# Editing a nanobody against a cupin domain

A glutamate flanked by glycines, in a loop studded with prolines, marks this site on a cupin type-2 domain-containing protein from Pseudomonadota. Nearby strands supply aromatic and charged side chains.

Target sequence: MARHDFDPATAPPDGRPPAKERLFEGAAPWRGFVNGESLGGPVTILTYGNETPGEGPPLHVHPYDETFVVIEGRARFFVGRAVIDAGAGEVVMGPKGVPHRFENLGPGRLQTVDIHHSPRWIQTDL

Starting nanobody: QVQLQESGGGLVQPGGSLRLSCAASGSIFRIVVTGWYRQTPGNQRELVATISITGTTYYADSLKGRFTISRENAENTVYLQMNSLKPEDTAIYYCKYILWKRMLGTPDYWGQGTQVTVSS

A model of the two together, with the target as the first chain:
Amino acid sequence: MARHDFDPATAPPDGRPPAKERLFEGAAPWRGFVNGESLGGPVTILTYGNETPGEGPPLHVHPYDETFVVIEGRARFFVGRAVIDAGAGEVVMGPKGVPHRFENLGPGRLQTVDIHHSPRWIQTDL
Amino acid sequence: QVQLQESGGGLVQPGGSLRLSCAASGSIFRIVVTGWYRQTPGNQRELVATISITGTTYYADSLKGRFTISRENAENTVYLQMNSLKPEDTAIYYCKYILWKRMLGTPDYWGQGTQVTVSS
Repeated sequence: MARHDFDPATAPPDGRPPAKERLFEGAAPWRGFVNGESLGGPVTILTYGNETPGEGPPLHVHPYDETFVVIEGRARFFVGRAVIDAGAGEVVMGPKGVPHRFENLGPGRLQTVDIHHSPRWIQTDL
Repeated sequence: QVQLQESGGGLVQPGGSLRLSCAASGSIFRIVVTGWYRQTPGNQRELVATISITGTTYYADSLKGRFTISRENAENTVYLQMNSLKPEDTAIYYCKYILWKRMLGTPDYWGQGTQVTVSS
């Protein structure tokens, strides 16, 4: 049973002005980011892309959850000891404090949008 | 700077074998993938094989399992074993090293190329 409605009286506007930032431009692949702080919001959004099978960020960890949305291509995610393959339209979650990386499975371009559950991008490379 | 030195190319008969190697030197840190590409006249470089930092190998879909990529981490050297060579494998073979980059803009490192010629 899923409900998408809410009563606006229980969640009134908080008065924050609307904001806009550029995450990427030009042709793919894209690598960019927008900290939530610059939008007045609680999440930071990254894009990551590459054209090379096997290419991907090295192992790293965040003090918050991260949600990966695969936009184009296929990726292999290493989340702690788990290995998860995902293609376009699929979503993977990397829990707070769990080291992770991913790599392009090929063929062709990998493009993701990565949602960091934090107003700032905070990362420890391993 | 990273410098790449390829070797192992040459002239070979159909059905023969060659082993290409590519040694990297210089200021190397945080390599995320290494691999081989090839190029024939008038065409763009095409992927042959890559090997990731976890050791997973990737091959161009058109290959029939005749080529094997491997890496010796202690010497920063990547190899391409090519077996059952055919005339259509004739090309300049290039090694490529990709170091980690958070943002785009920095070029990857390419070798100068080594010629492989397969002729009867």

All structures and effects here come from a prediction model, and real binding may differ. Numbering is sequential along each chain, not an antibody scheme. Each step makes replacements in the incumbent, the best design so far, and they are carried forward only if the variant outranks it.

## Step 1: arginine 30 to asparagine, isoleucine 98 to alanine

This pair is predicted to be harmful. In CDR1, Arg30 lies against target Pro58 and hydrogen-bonds to the target's Leu126 backbone, whereas asparagine holds no steady contact. In CDR3, Ile98 covers target Thr52 and Glu55, but alanine only grazes Glu55. Both shorter side chains probably leave loop surface uncovered. Binder Asp108 also ends up near target Glu55, a like charge.

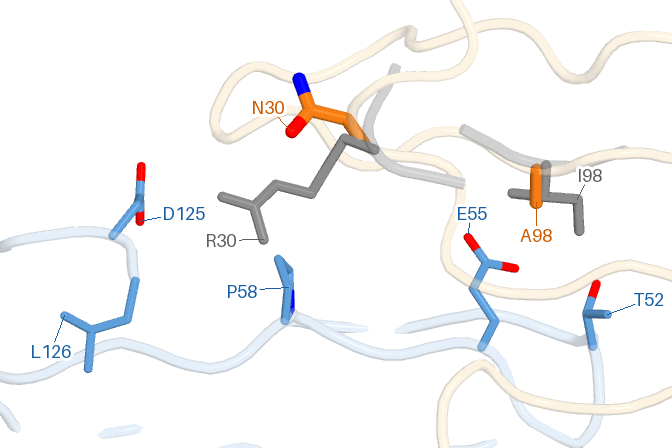
Isoleucine 98 to alanine and arginine 30 to asparagine near target Glu55, Pro58 and Leu126, with old side chains gray, new ones orange and target residues blue. Throughout, dashed lines are the polar contacts of just the one model drawn; a bond that most other predictions lack is treated as absent in the text.

## Step 2: threonine 56 to asparagine, tyrosine 58 to serine

These CDR2 replacements are expected to reduce affinity sharply, and the variant cannot be placed reliably. Binder Thr56 only brushes target Arg76 and Glu103, while Tyr58 rests on target Pro53. Aromatic rings pair well with proline, so losing the ring is a plausible cause, though unproven.

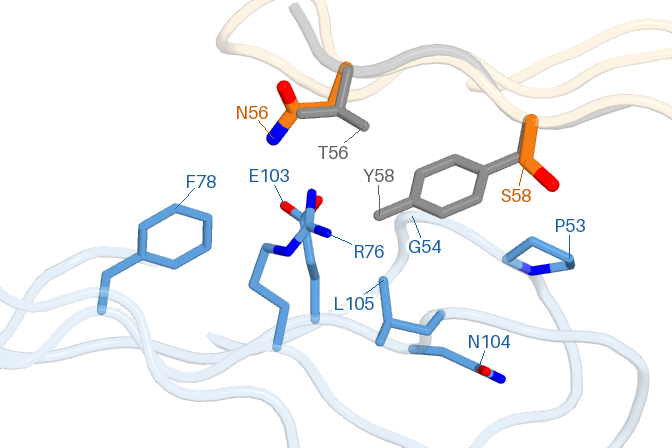
Tyrosine 58 to serine and threonine 56 to asparagine, overlaid on the earlier pose near target Pro53, Arg76 and Glu103.

## Step 3: tyrosine 58 to leucine, leucine 104 to glutamine

The prediction is strongly harmful, with no trustworthy binding arrangement. Leucine keeps binder position 58 hydrophobic but offers target Pro53 no flat face. Glutamine puts a polar group in CDR3 where Leu104 meets target Pro29 and Arg31. Either could be responsible.

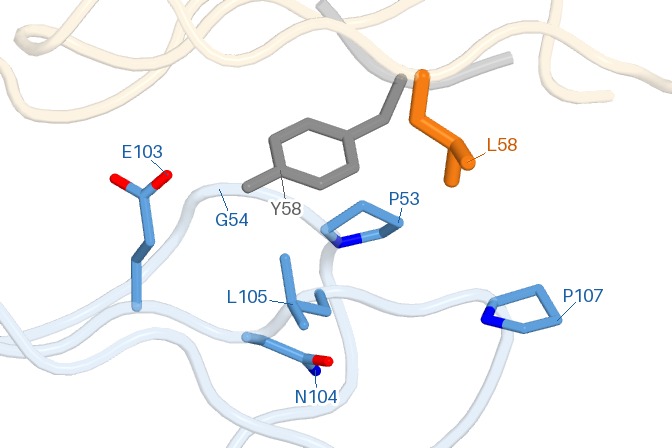
Tyrosine 58 to leucine near target Pro53, Gly54 and Pro107.

## Step 4: serine 52 to phenylalanine, threonine 54 to serine

A large drop in affinity is expected, and the pose is uncertain. In CDR2, Ser52 sits against target Gly54 and hydrogen-bonds to target Glu103, while Thr54 touches target Phe78. Phenylalanine cannot make that bond and may be too bulky, whereas serine at 54 removes only a methyl group.

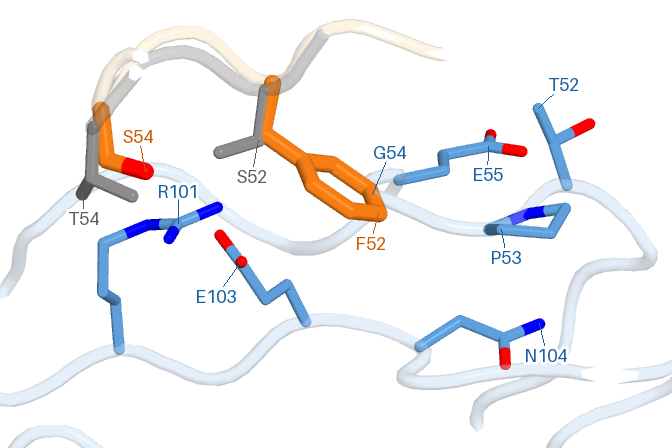
Serine 52 to phenylalanine and threonine 54 to serine, overlaid on the earlier pose near target Gly54, Arg101 and Glu103.

## Step 5: serine 52 to tyrosine, leucine 104 to phenylalanine

Together these are predicted to be very harmful, again without a dependable pose. Tyrosine has a hydroxyl, but carries it much farther out than binder Ser52 does, suggesting a problem of fit beside target Gly54. The new ring at binder position 104 could also disturb the contact with target Pro29 and Arg31.

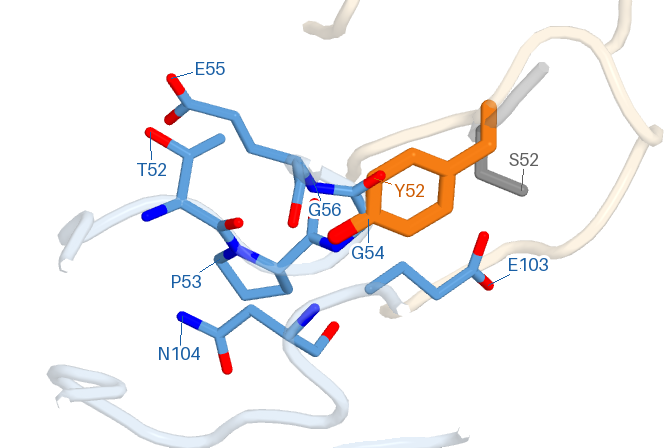
Serine 52 to tyrosine, overlaid on the earlier pose near target Gly54 and Glu103.

## Step 6: threonine 50 to methionine, tyrosine 58 to serine

Expected affinity falls steeply, and no convincing complex emerges. Both CDR2 residues hold target Pro53, Thr50 through a hydrogen bond to its backbone and Tyr58 through ring contact. Methionine lacks the hydroxyl and serine lacks the ring, so the variant probably gives up both holds.

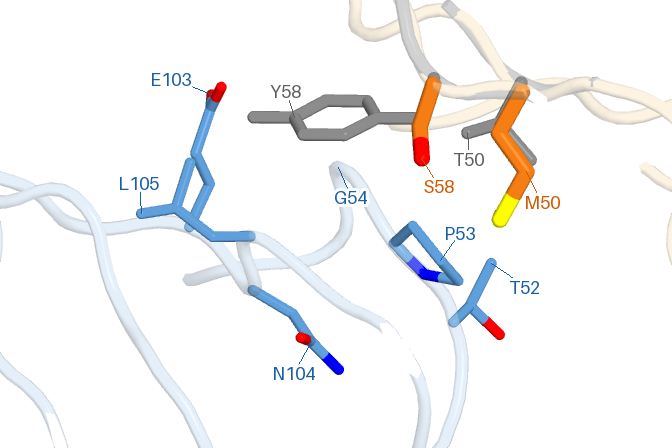
Tyrosine 58 to serine and threonine 50 to methionine, overlaid on the earlier pose near target Pro53 and Gly54.

## Step 7: threonine 54 to serine, methionine 103 to leucine

The pair is predicted to be helpful and gives a new incumbent. Binder Ser54 keeps the contact with target Phe78 and adds a hydrogen bond to target Arg101. In CDR3, Leu103 has less contact with target Arg31 than methionine does. The new bond may explain the gain, although neither replacement is isolated. Serine's acceptance here points to Phe52 as the likelier problem in step 4.

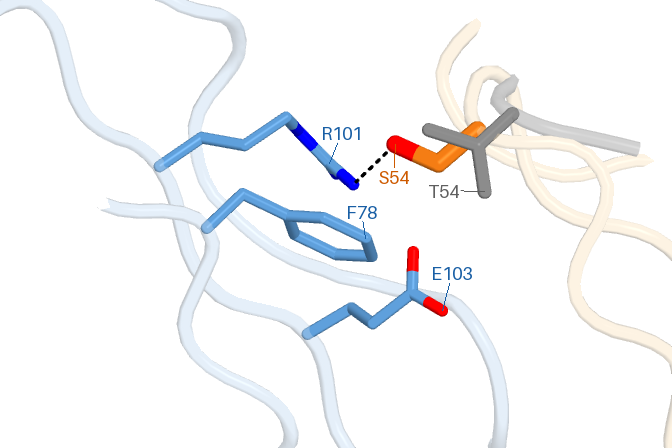
Threonine 54 to serine beside target Phe78, Arg101 and Glu103.

## Step 8: valine 33 to phenylalanine, threonine 50 to asparagine

These replacements are expected to reduce affinity greatly. In CDR1, Phe33 keeps valine's contacts with target Gly54 and Glu55 and reaches Thr52, while binder Asn50 preserves the bond to the Pro53 backbone. However, framework Leu47 leaves target Pro53, and binder Thr56 loses the incumbent's bond to target Glu103, which Tyr58 now engages. Added bulk may shift the fit, but the contacts do not explain so large a loss.

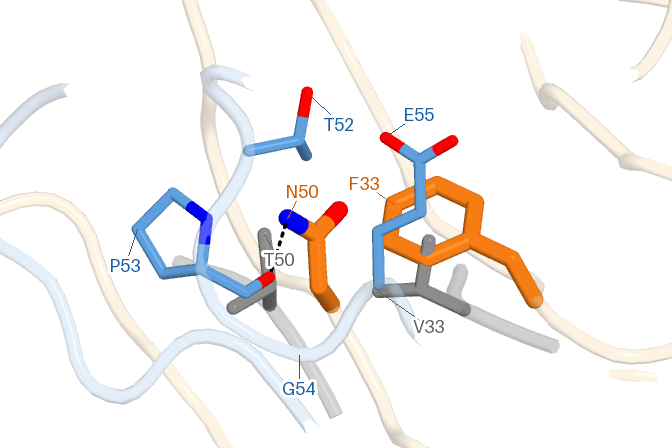
Valine 33 to phenylalanine and threonine 50 to asparagine along target Thr52, Pro53, Gly54 and Glu55.

## Step 9: isoleucine 53 to glutamine, threonine 56 to valine

This CDR2 pair is predicted to do considerable harm. Ile53 leans on target Arg101, whereas glutamine meets target Pro58 instead. Valine resembles Thr56 in shape but lacks the hydroxyl that bonds to target Glu103. Binder Val33 and Ser54 also lose packing, and new contacts from binder Arg30 and Thr34 apparently fail to compensate.

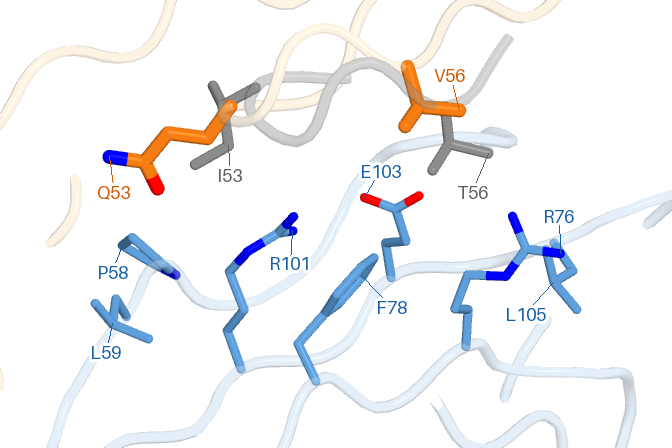
Isoleucine 53 to glutamine and threonine 56 to valine near target Pro58, Arg101 and Glu103.

## Step 10: threonine 56 to serine, arginine 102 to glycine

The combination is expected to enhance affinity, and it becomes the incumbent. Binder Ser56 retains the bond to target Glu103, and Ser54 switches to that glutamate from Arg101. In CDR3, glycine gives up arginine's contact with target Trp121. Binder Leu103 now touches target Gly32 and takes over from Lys101 the backbone bond to target Arg31. Glycine's flexibility may let CDR3 settle, though the credit cannot be divided.

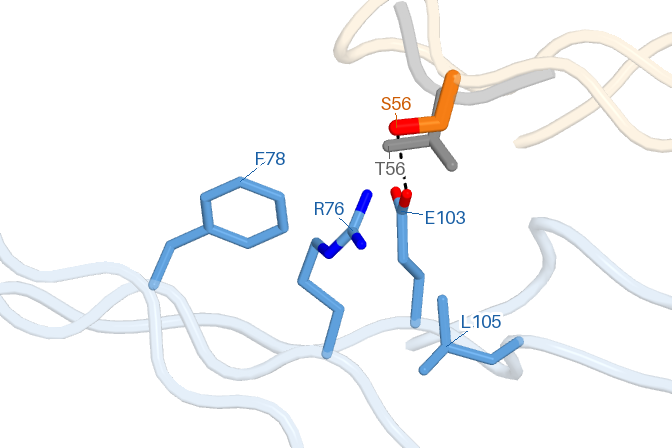
Threonine 56 to serine near target Arg76, Phe78 and Glu103.

## Step 11: serine 52 to glycine, leucine 103 to arginine

Here the predicted effect is harmful. Binder Gly52 has no hydroxyl for target Glu103 and scarcely reaches Gly54, and Ser54 also loses its bond. Binder Leu103 nestles among target Arg31, Gly32, Phe33, Leu46, Tyr48 and Trp121, but arginine keeps only Trp121. Losses in either region could account for the decline.

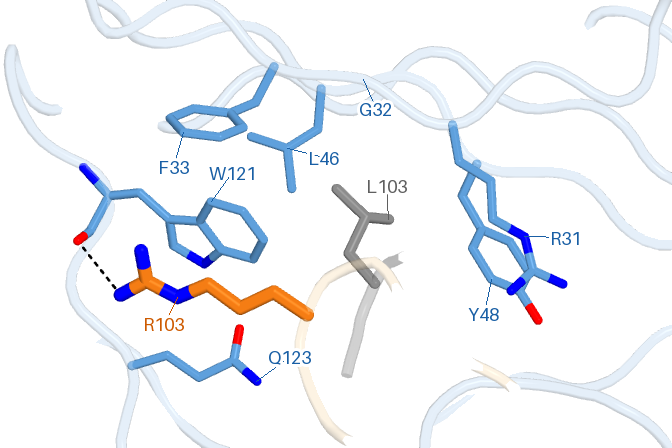
Leucine 103 to arginine near target Arg31, Phe33, Tyr48 and Trp121.

## Step 12: tyrosine 58 to glycine, leucine 103 to glutamate

A severe loss of affinity is expected, with no reliable placement. Glycine removes the binder ring that now spans target Pro53, Gly106 and Pro107. Glutamate introduces charge where leucine meets a largely hydrophobic patch. Their effects cannot be separated here, but every variant so far lacking Tyr58 has an uncertain pose.

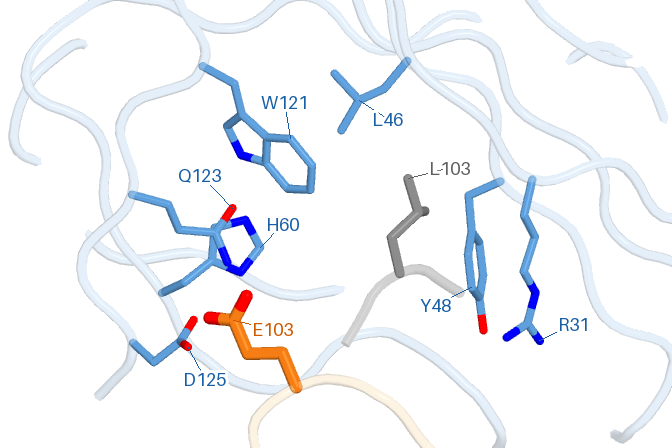
Leucine 103 to glutamate, overlaid on the earlier pose near target Arg31, Tyr48 and Trp121.

## Step 13: serine 54 to glutamine, tryptophan 100 to phenylalanine

Both together are predicted to be highly harmful. In CDR3, Trp100 covers target Tyr48, Gly56, Pro57 and Pro58, while the smaller phenylalanine reaches only the prolines. Binder Gln54 lies against target Arg101 without bonding to Glu103, and Ser52 loses its bond there too. The design probably suffers at both patches.

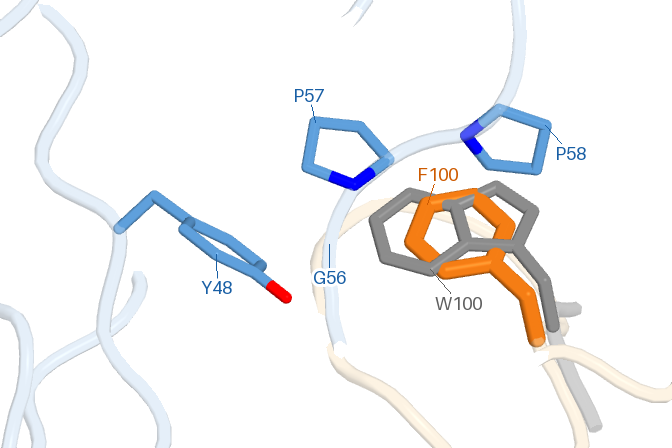
Tryptophan 100 to phenylalanine against target Tyr48, Gly56, Pro57 and Pro58.

## Step 14: serine 56 to aspartate, tryptophan 100 to glutamine

Affinity is expected to fall heavily, and the binding geometry is unresolved. Aspartate puts a negative charge where binder Ser56 bonds to target Glu103, which should be repulsive. Glutamine cannot reproduce tryptophan's broad face over target Tyr48 and the prolines. Either might suffice.

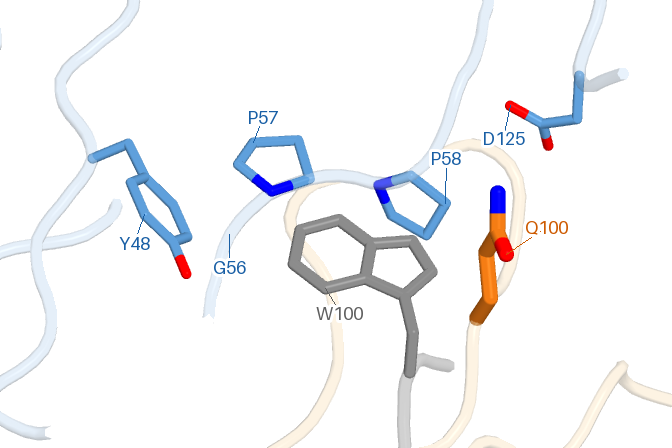
Tryptophan 100 to glutamine near target Tyr48, Pro57 and Pro58.

## Step 15: arginine 30 to asparagine, serine 54 to aspartate

This variant is expected to reduce affinity. Binder Asn30 again loses arginine's contact with target Pro58. Binder Asp54 forms a salt bridge with target Arg101 but sits near the like-charged Glu103, and Ser56 loses its bond to that glutamate. Repulsion may offset the salt bridge, though Asn30 also appears in the unfavorable step 1.

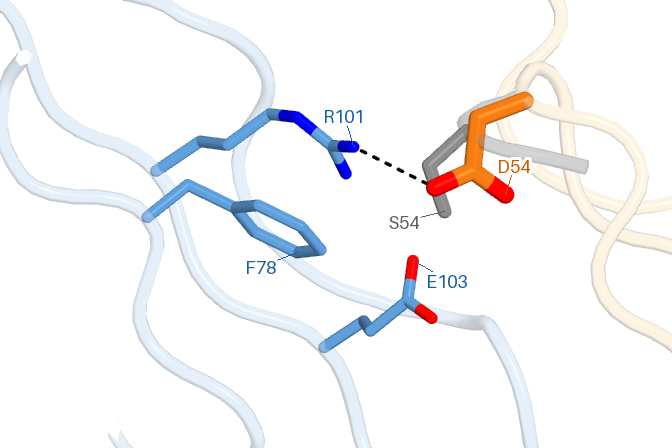
Serine 54 to aspartate near target Phe78, Arg101 and Glu103.

## Step 16: leucine 103 to glutamate, proline 107 to valine

These CDR3 replacements are predicted to be helpful and are carried forward. Binder Glu103 keeps only the contact with target Trp121, while neighboring Leu104 takes over Gly32 and the backbone bond to Arg31. Binder Ser54 bonds to target Arg101 again. Neither proline nor valine at 107 steadily touches the target, so the contacts leave the gain largely unexplained, though removing proline may relax the loop. The result suggests that losing Tyr58 is the main problem in step 12.

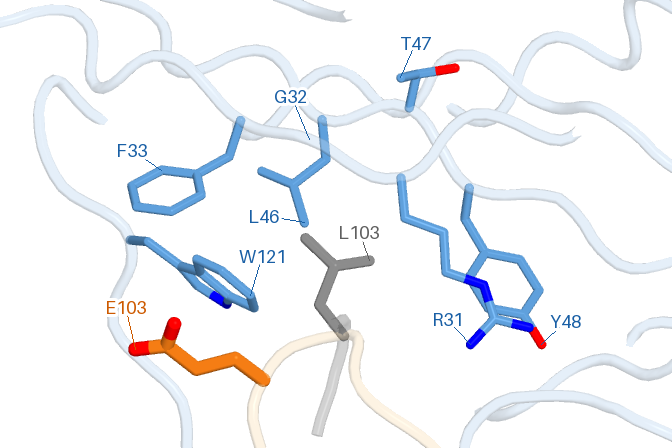
Leucine 103 to glutamate near target Arg31, Gly32 and Trp121.

## The resulting design

The step 16 variant is the best overall, with a confidently modelled interface and much higher expected affinity than the start. It carries Ser54, Ser56, Gly102, Glu103 and Val107.

Final sequence: QVQLQESGGGLVQPGGSLRLSCAASGSIFRIVVTGWYRQTPGNQRELVATISISGSTYYADSLKGRFTISRENAENTVYLQMNSLKPEDTAIYYCKYILWKGELGTVDYWGQGTQVTVSS

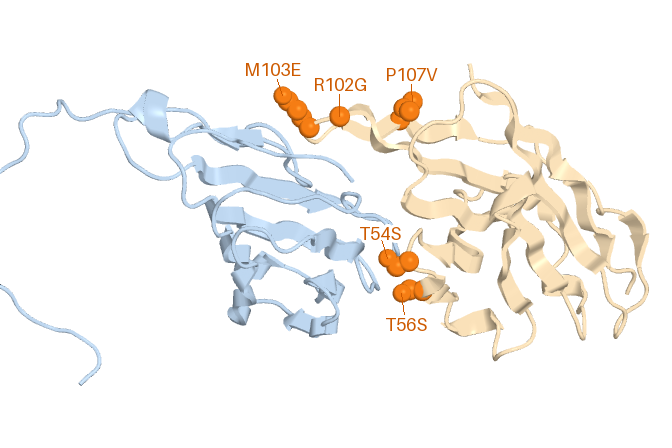
The final complex, with the target pale blue, the binder pale orange and side chains that differ from the start as orange spheres.

## What this target wants

Because the replacements come in pairs, these preferences are inferences. The predictions favor broad aromatic faces on the target's prolines: binder Tyr58 on Pro53 and Pro107, and Trp100 across Pro57, Pro58 and Tyr48. Along the same target loop, they favor hydrophobic Val33 and Ile98, the long side chain of Arg30, and a hydroxyl at 50 for the Pro53 backbone.

Around target Arg101 and Glu103, they favor serines at binder positions 52, 54 and 56, alongside hydrophobic Ile53. Near target Arg31 and Trp121, they favor an adaptable CDR3, with glycine at 102 and leucine at 104, while position 103 accepts leucine or glutamate.

The predictions argue against shrinking either aromatic anchor, adding bulk at 33 or 52, stripping the hydroxyls from CDR2, or placing an acidic side chain beside target Glu103.